# Fitting a minibinder to a Reinekea chemotaxis protein

How does a small helical protein cover a surface where aromatic and aliphatic side chains lie among charges and exposed backbone groups? It has to bury the oily parts while leaving the polar ones with partners. That is the problem posed by this site on a chemotaxis signal transduction protein from Reinekea. Every structure and outcome here is computed, and none is measured.

Target sequence: MTTTTLWRVELDRPLALLEPSVVELVTDGKELRVPYCQTVLQSLLWWRGQWIPVLRTTGHSPTLLVMRALNRPDCPYIALAMAKAPQRCTVTDRAFAPALPLDAADAQSPWHQCALSAVDIESRIVPIIDPALCLNEAFLEGLVTA

Starting 71-residue minibinder: SKKADALEKHLEELDKKYSDPEYFEKIMQDVLDKVDEIFKDAKSDEEIENHKQLKNNIRIFFELNIKLSQK

Structure prediction before any mutation:
């Protein structure tokens, strides 16, 4: 029996991240606002000697989760803003839903553009997000128009 | 830390200087030029890579936000 560690994240909807994508939780981090940019992508976090982009999908959210974007060499780290700390959980291989389509309401969510696959957590099918896709234009456009 | 402080001060000054969105490309270039100045003496592999990544992040911010703001 094989188990996998995931991180559950609560934003405007429940999301999941694979363990290798989760690097560090930063509270009260130094953010630098870039003028004239969209709210969803308007700040940089000072982290380990570099400025990394901050993705902010809901209002004021001072907690930042640094994610590793493994297949994005031009931007290998991205911070995701959230109100609540992510929760670590363990699932078995049977919990994975190989690209199961979400229901019609979930199909309208921009997060579908960033999903690698999905996982059943507490009887909910939750998208597993690939951080490398979080700066893609289609996803960011969906966030702005939602 | 000194580079971080210098960039922060510059961005604060830019926010006061430009108020018209038709200047977005000029603002981006101004920020990129300041980043080049801040990193002009970079020698270590880490500093050189950080310089490249910061410039790339700035370009991503401005180009994406410019495109989205045209709607």

Each step makes one substitution in the binder and compares the result with the baseline, the best design so far.

## Step 1: L to P at position 64

Q: What does L to P at position 64 do to affinity?

A: It reduces predicted affinity. L64, in binder helix 3, rests against target L140, while the proline variant has no reliable pose. Proline may strain the helix in this design.

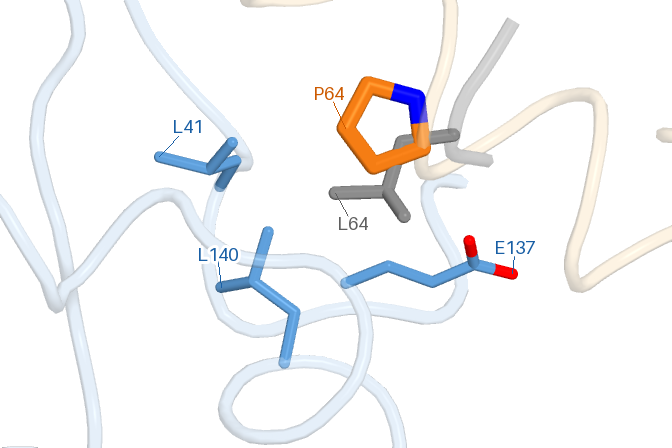
L to P at position 64, with the old side chain gray, the new one orange, and target L41, E137 and L140 blue. Here and below, any dashes link polar atoms that lie close in one sampled model; the discussion ignores those that don't recur across predictions.

## Step 2: L to D at position 68

Q: Should L to D at position 68 be avoided?

A: Yes, predicted binding drops sharply. L68, in binder helix 3, lies against target Q38 and E141. The aspartate variant cannot be placed confidently, plausibly because E141 repels its negative charge.

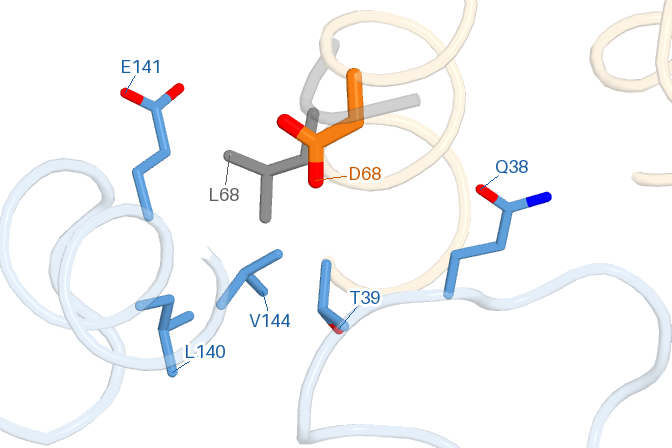
L to D at position 68, with target Q38, L140 and E141.

## Step 3: Y to L at position 18

Q: With Y to L at position 18, does the binder hold on differently?

A: Yes, its modelled hold weakens. Binder loop residue Y18 meets target Y36 through packing and a backbone hydrogen bond. Leucine leaves the pose uncertain, suggesting that the ring helps seat this loop.

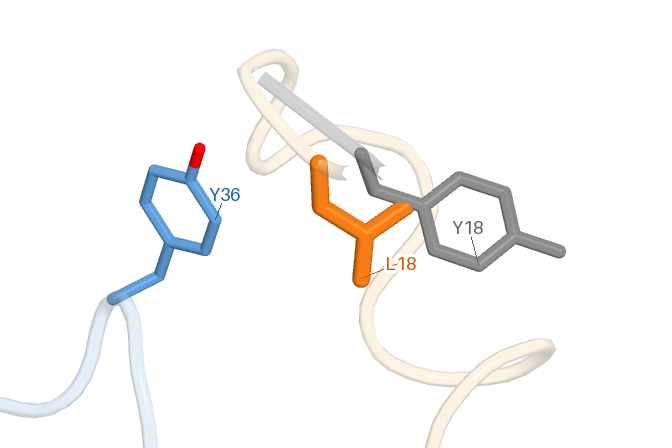
Y to L at position 18, with target Y36.

## Step 4: N to F at position 65

Q: How does N to F at position 65 affect affinity?

A: Computed affinity falls. N65, in binder helix 3, hydrogen-bonds to the backbone of target Q38 and L41. A phenyl ring cannot make those bonds, and no dependable pose emerges.

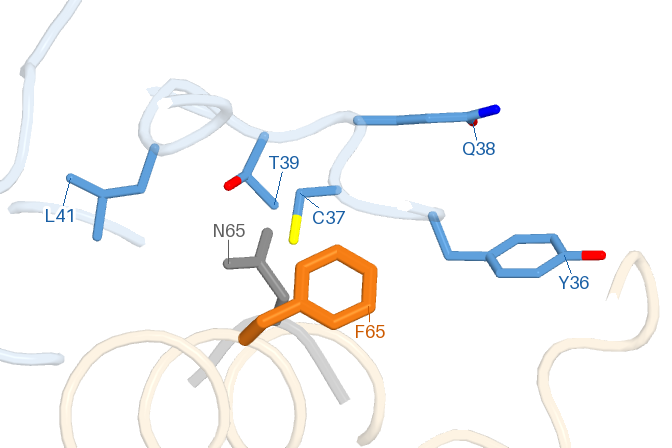
N to F at position 65, with target C37, Q38 and L41.

## Step 5: L to H at position 64

Q: Is L to H at position 64 one to avoid?

A: Yes, predicted binding drops. Histidine still touches target L140 and adds T39, but binder F61 loses target C37, and binder L68 trades target Q38 for T39. A polar ring may fit this oily spot poorly.

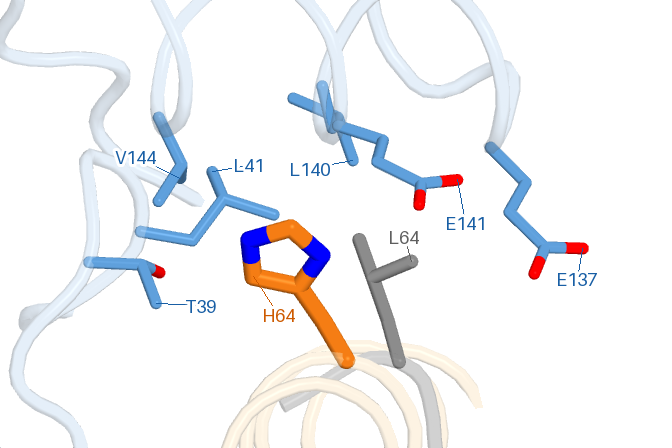
L to H at position 64, with target T39 and L140.

## Step 6: N to I at position 65

Q: Does N to I at position 65 change the binder's grip?

A: Yes, the predicted grip loosens, and the pose is unclear. Like phenylalanine, isoleucine lacks the amide that bonds to the target backbone, a likely reason for both results.

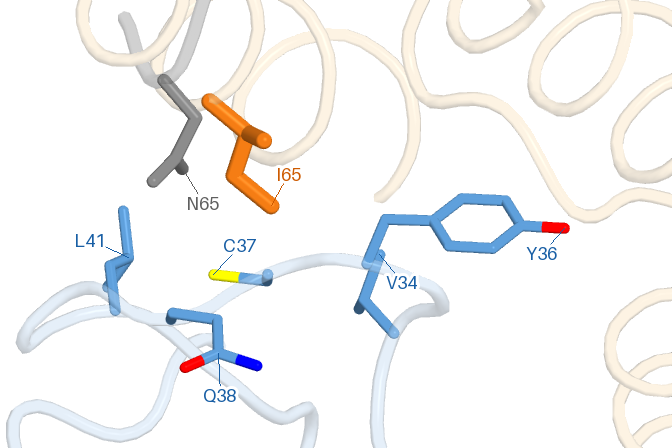
N to I at position 65, with target C37, Q38 and L41.

## Step 7: F to L at position 62

Q: What does F to L at position 62 do to affinity?

A: It leaves predicted affinity about the same, so the baseline stays. F62, in binder helix 3, sits against target V34, while leucine only grazes V34 and C37. The ring appears dispensable.

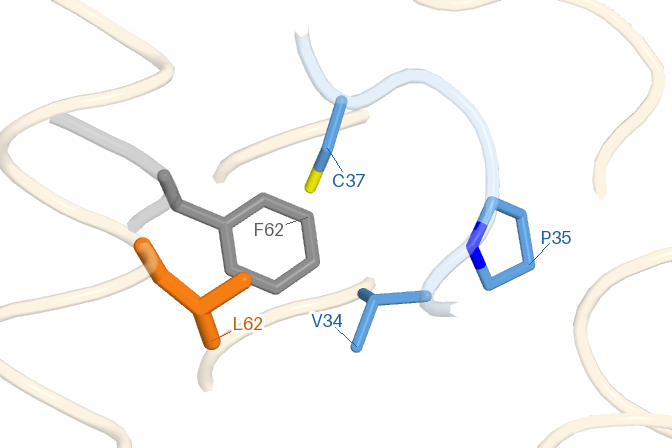
F to L at position 62, with target V34, P35 and C37.

## Step 8: L to W at position 7

Q: Should L to W at position 7 be avoided?

A: Yes, computed binding drops. L7, in binder helix 1, nestles against target L32 and W51. Tryptophan yields no trustworthy pose and may be too bulky.

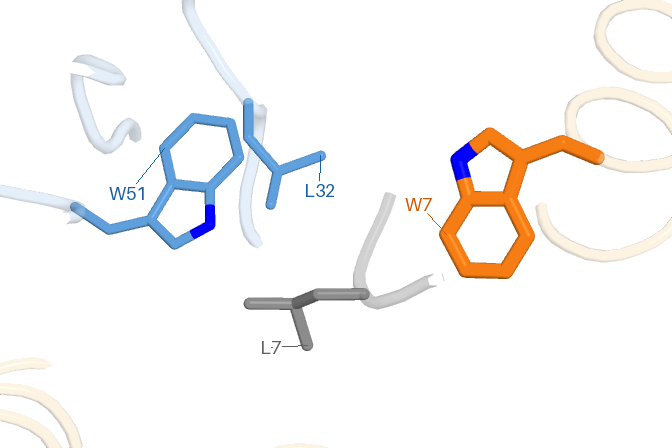
L to W at position 7, laid onto the earlier design's pose, with target L32 and W51.

## Step 9: D to G at position 20

Q: With D to G at position 20, does the binder hold on differently?

A: Yes, it is predicted to hold far better, and this becomes the baseline. The loop aspartate has no stable target contact, and glycine merely brushes target Y36. Elsewhere, binder N50 gains hydrogen bonds to target Q50, though binder S19 loses its bond to target Y36. Glycine's flexible backbone may let the helices settle differently.

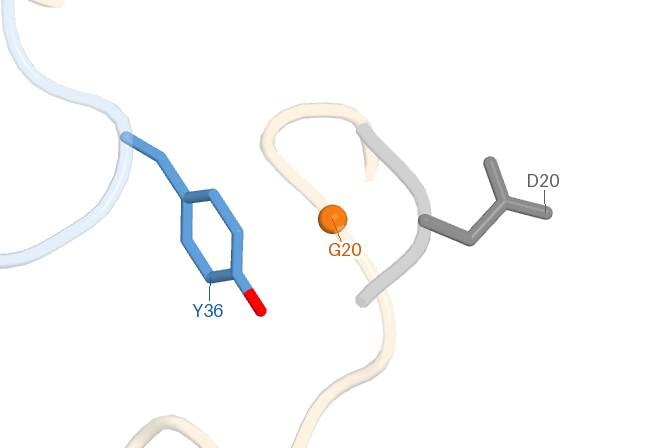
D to G at position 20, with target Y36.

## Step 10: L to T at position 68

Q: How does L to T at position 68 affect affinity?

A: Predicted affinity hardly moves, and leucine stays. Its packing against target Q38, L140 and E141 gives way to a hydrogen bond with Q38 and contact with V144, apparently an even trade.

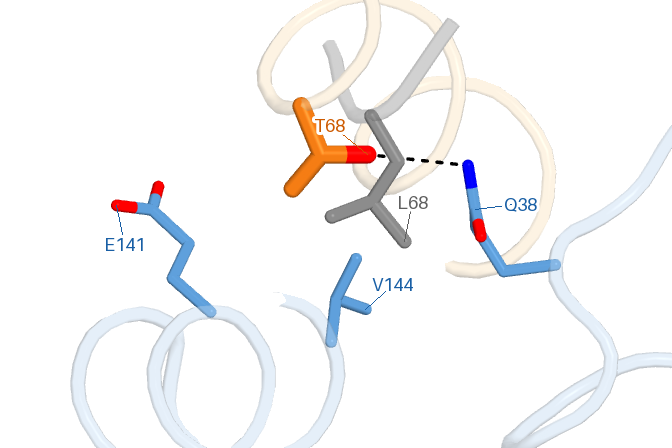
L to T at position 68, the old binder laid onto the new pose, with target Q38, E141 and V144.

## Step 11: F to L at position 24

Q: Is F to L at position 24 one to avoid?

A: No, it boosts predicted binding and joins the baseline. This helix 2 position keeps target Y36 and releases C37, while binder S1, A4 and L7 gain target W46, K30 and L32, respectively. The smaller side chain may help helix 1 settle.

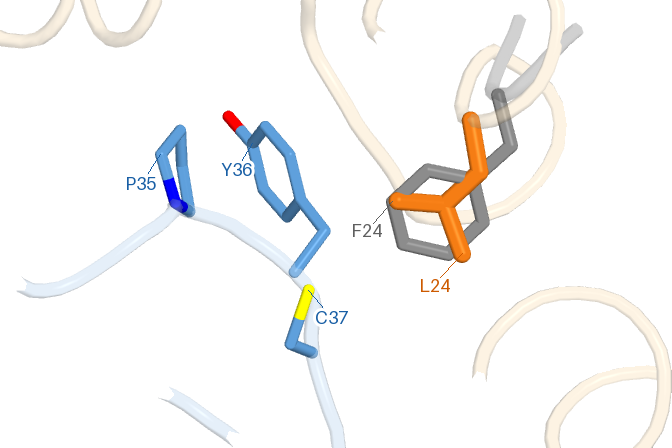
F to L at position 24, with target P35, Y36 and C37.

## Step 12: I to F at position 27

Q: Does I to F at position 27 change the binder's grip?

A: Yes, the modelled grip weakens. This helix 2 position shifts from target Y36 to P35, and Y36 also loses its hydrogen bond with binder Y18 and its contact with binder L24. The added ring probably crowds the target tyrosine.

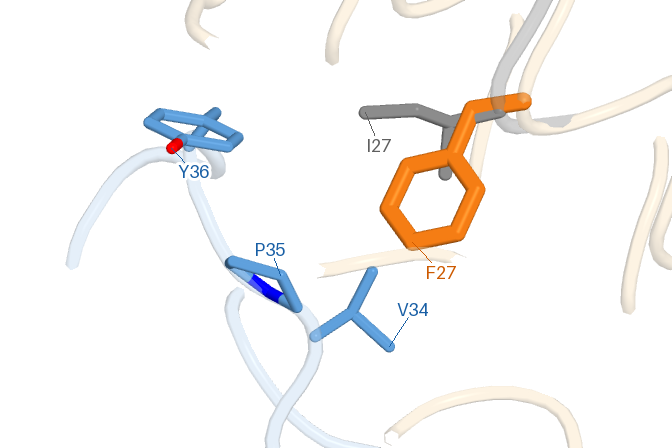
I to F at position 27, with target V34, P35 and Y36.

## Step 13: I to V at position 60

Q: What does I to V at position 60 do to affinity?

A: It leaves computed affinity much as it is, so isoleucine stays. Either side chain reaches target D74 and C75 from helix 3, and the extra carbon seems unnecessary.

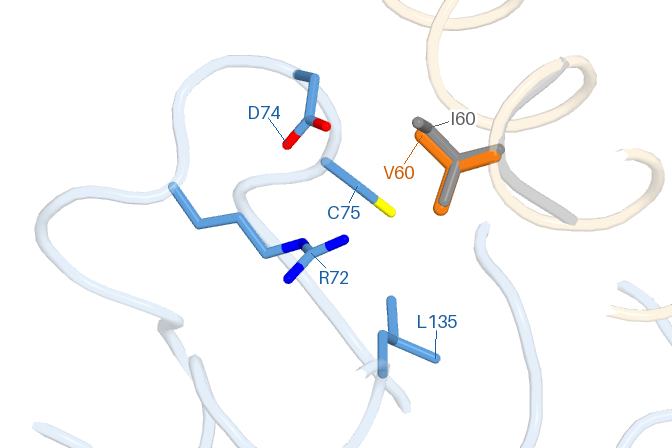
I to V at position 60, with target D74 and C75.

## Step 14: L to P at position 64

Q: Should L to P at position 64 be avoided on the current baseline?

A: Not necessarily; it is predicted to be roughly neutral, though leucine stays. Proline keeps target L41 and L140 but loses L135. The contrast with step 1 suggests that tolerance depends on the rest of the binder.

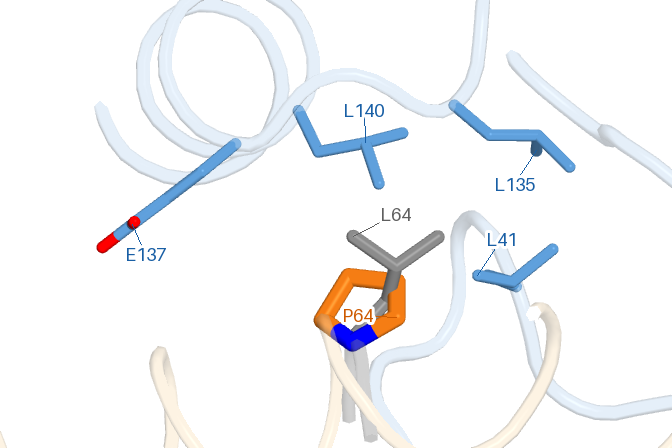
L to P at position 64, with target L41, L135 and L140.

## Step 15: A to M at position 4

Q: With A to M at position 4, does the binder hold on differently?

A: Yes, its predicted hold is far weaker. A4, in binder helix 1, tucks against target K30 and W46. Methionine trades K30 for target W51, and binder S1 loses target W46. The longer side chain may wedge the helix out of place.

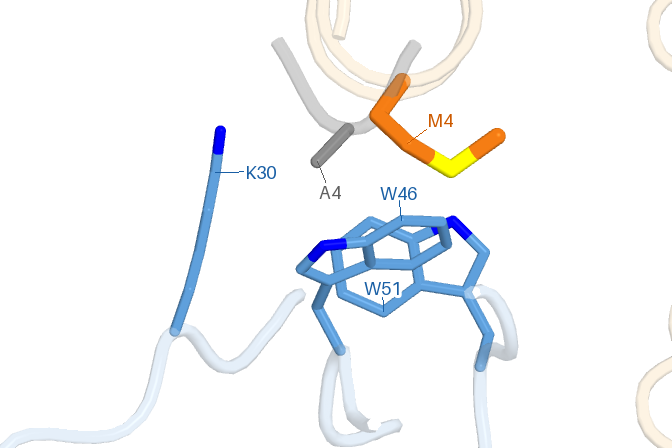
A to M at position 4, with target K30, W46 and W51.

## Step 16: L to S at position 54

Q: How does L to S at position 54 affect affinity?

A: It raises predicted affinity and joins the baseline. L54, in binder helix 3, leans on target Q50 and W51, whereas serine hydrogen-bonds to the W51 backbone. Binder V35 and I38 now reach that tryptophan too, so serine may both anchor it and make room.

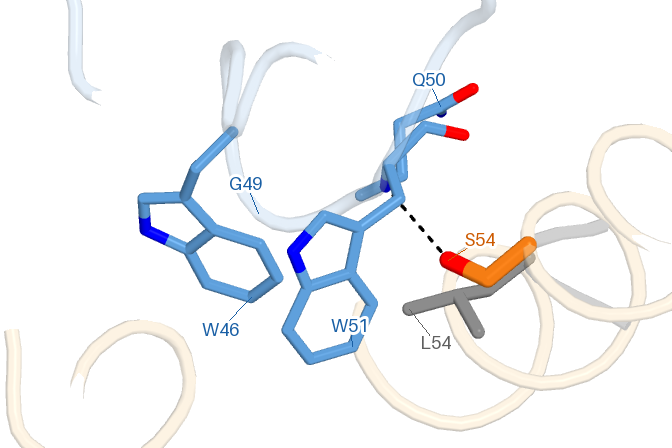
L to S at position 54, with target Q50 and W51.

## Step 17: G to M at position 20

Q: Is G to M at position 20 one to avoid?

A: Yes, predicted binding drops. Both residues only skim target Y36, and packing is even gained elsewhere, so contacts do not explain the result. A loop that prefers glycine would fit both this and step 9.

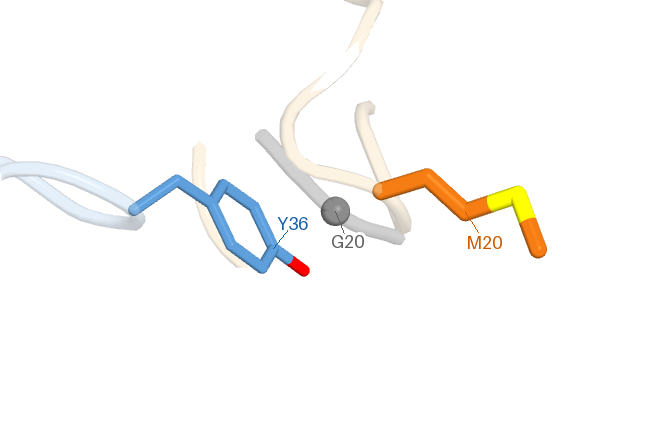
G to M at position 20, with target Y36.

## Step 18: Q to N at position 53

Q: Does Q to N at position 53 change the binder's grip?

A: Not really; modelled binding is similar, and glutamine stays. From helix 3 it touches target Q50 and P76 and hydrogen-bonds to the D74 backbone. The shorter asparagine scarcely reaches Q50, suggesting that those contacts add little.

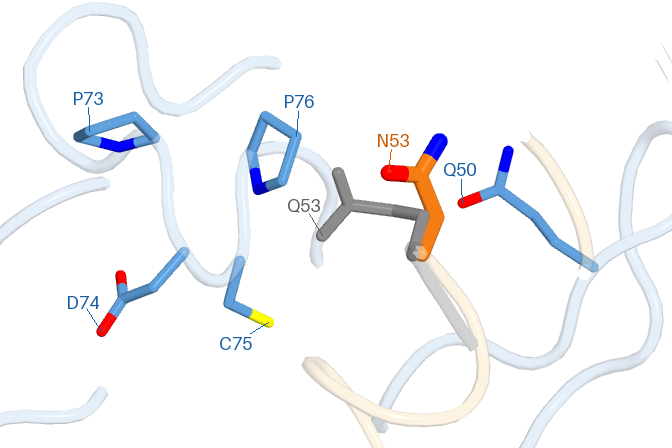
Q to N at position 53, with target Q50, D74 and P76.

## Step 19: L to G at position 68

Q: What does L to G at position 68 do to affinity?

A: Predicted affinity is about the same, and the baseline stands. Glycine gives up leucine's contacts with target Q38, L140 and E141. Aspartate's penalty may therefore reflect charge more than lost packing, although it arises on a different baseline.

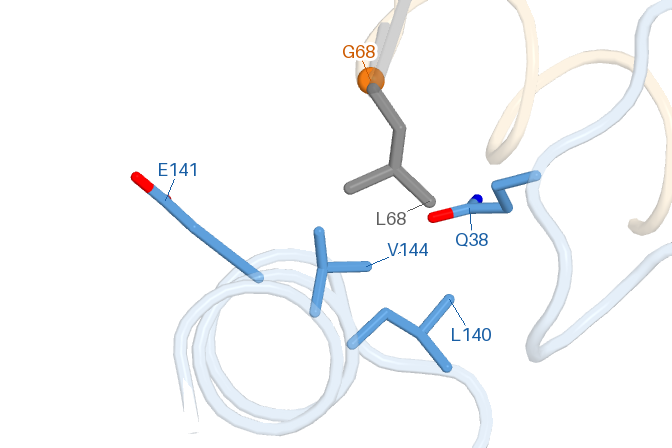
L to G at position 68, with target Q38, L140 and E141.

## The best design

The top-ranked variant combines D to G at position 20, F to L at position 24 and L to S at position 54. It is predicted to bind far better than the start, and its interface is modelled with confidence.

Final sequence: SKKADALEKHLEELDKKYSGPEYLEKIMQDVLDKVDEIFKDAKSDEEIENHKQSKNNIRIFFELNIKLSQK

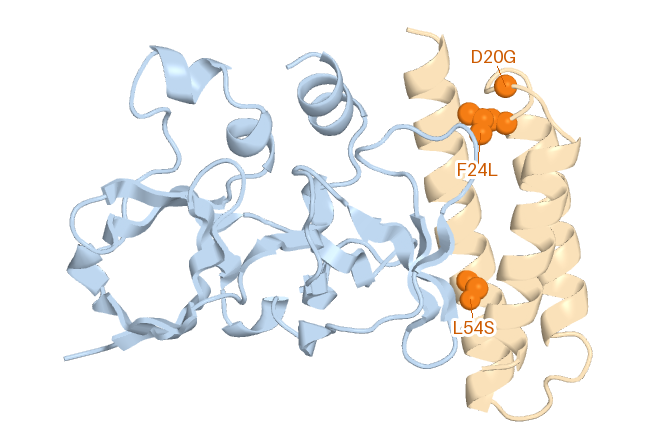
The whole final complex, with the target pale blue, the binder pale orange and the side chains that differ from the start as orange spheres.

## What this target wants

The predictions favor compact polar side chains where the target offers its backbone: binder S54 at target W51, and binder N65 at target Q38 and L41. Hydrophobic packing accompanies these bonds, with binder L7 against target L32 and W51, and binder L64 against target L41, L135 and L140. Binder F61 covers a broad patch including target V34, L41 and L44, though no step tests it.

Around target Y36, the predictions favor a binder loop with tyrosine at 18 and glycine at 20, followed by aliphatic residues at 24 and 27. Position 4 does better small, while 53, 60 and 62 tolerate modest trimming and 68 accepts threonine or glycine.

They disfavor extra bulk at binder positions 4, 7 and 27, hydrophobic replacements at 65, and negative charge at 68 near target E141. At position 64, they weigh against histidine, and proline's cost depends on the baseline.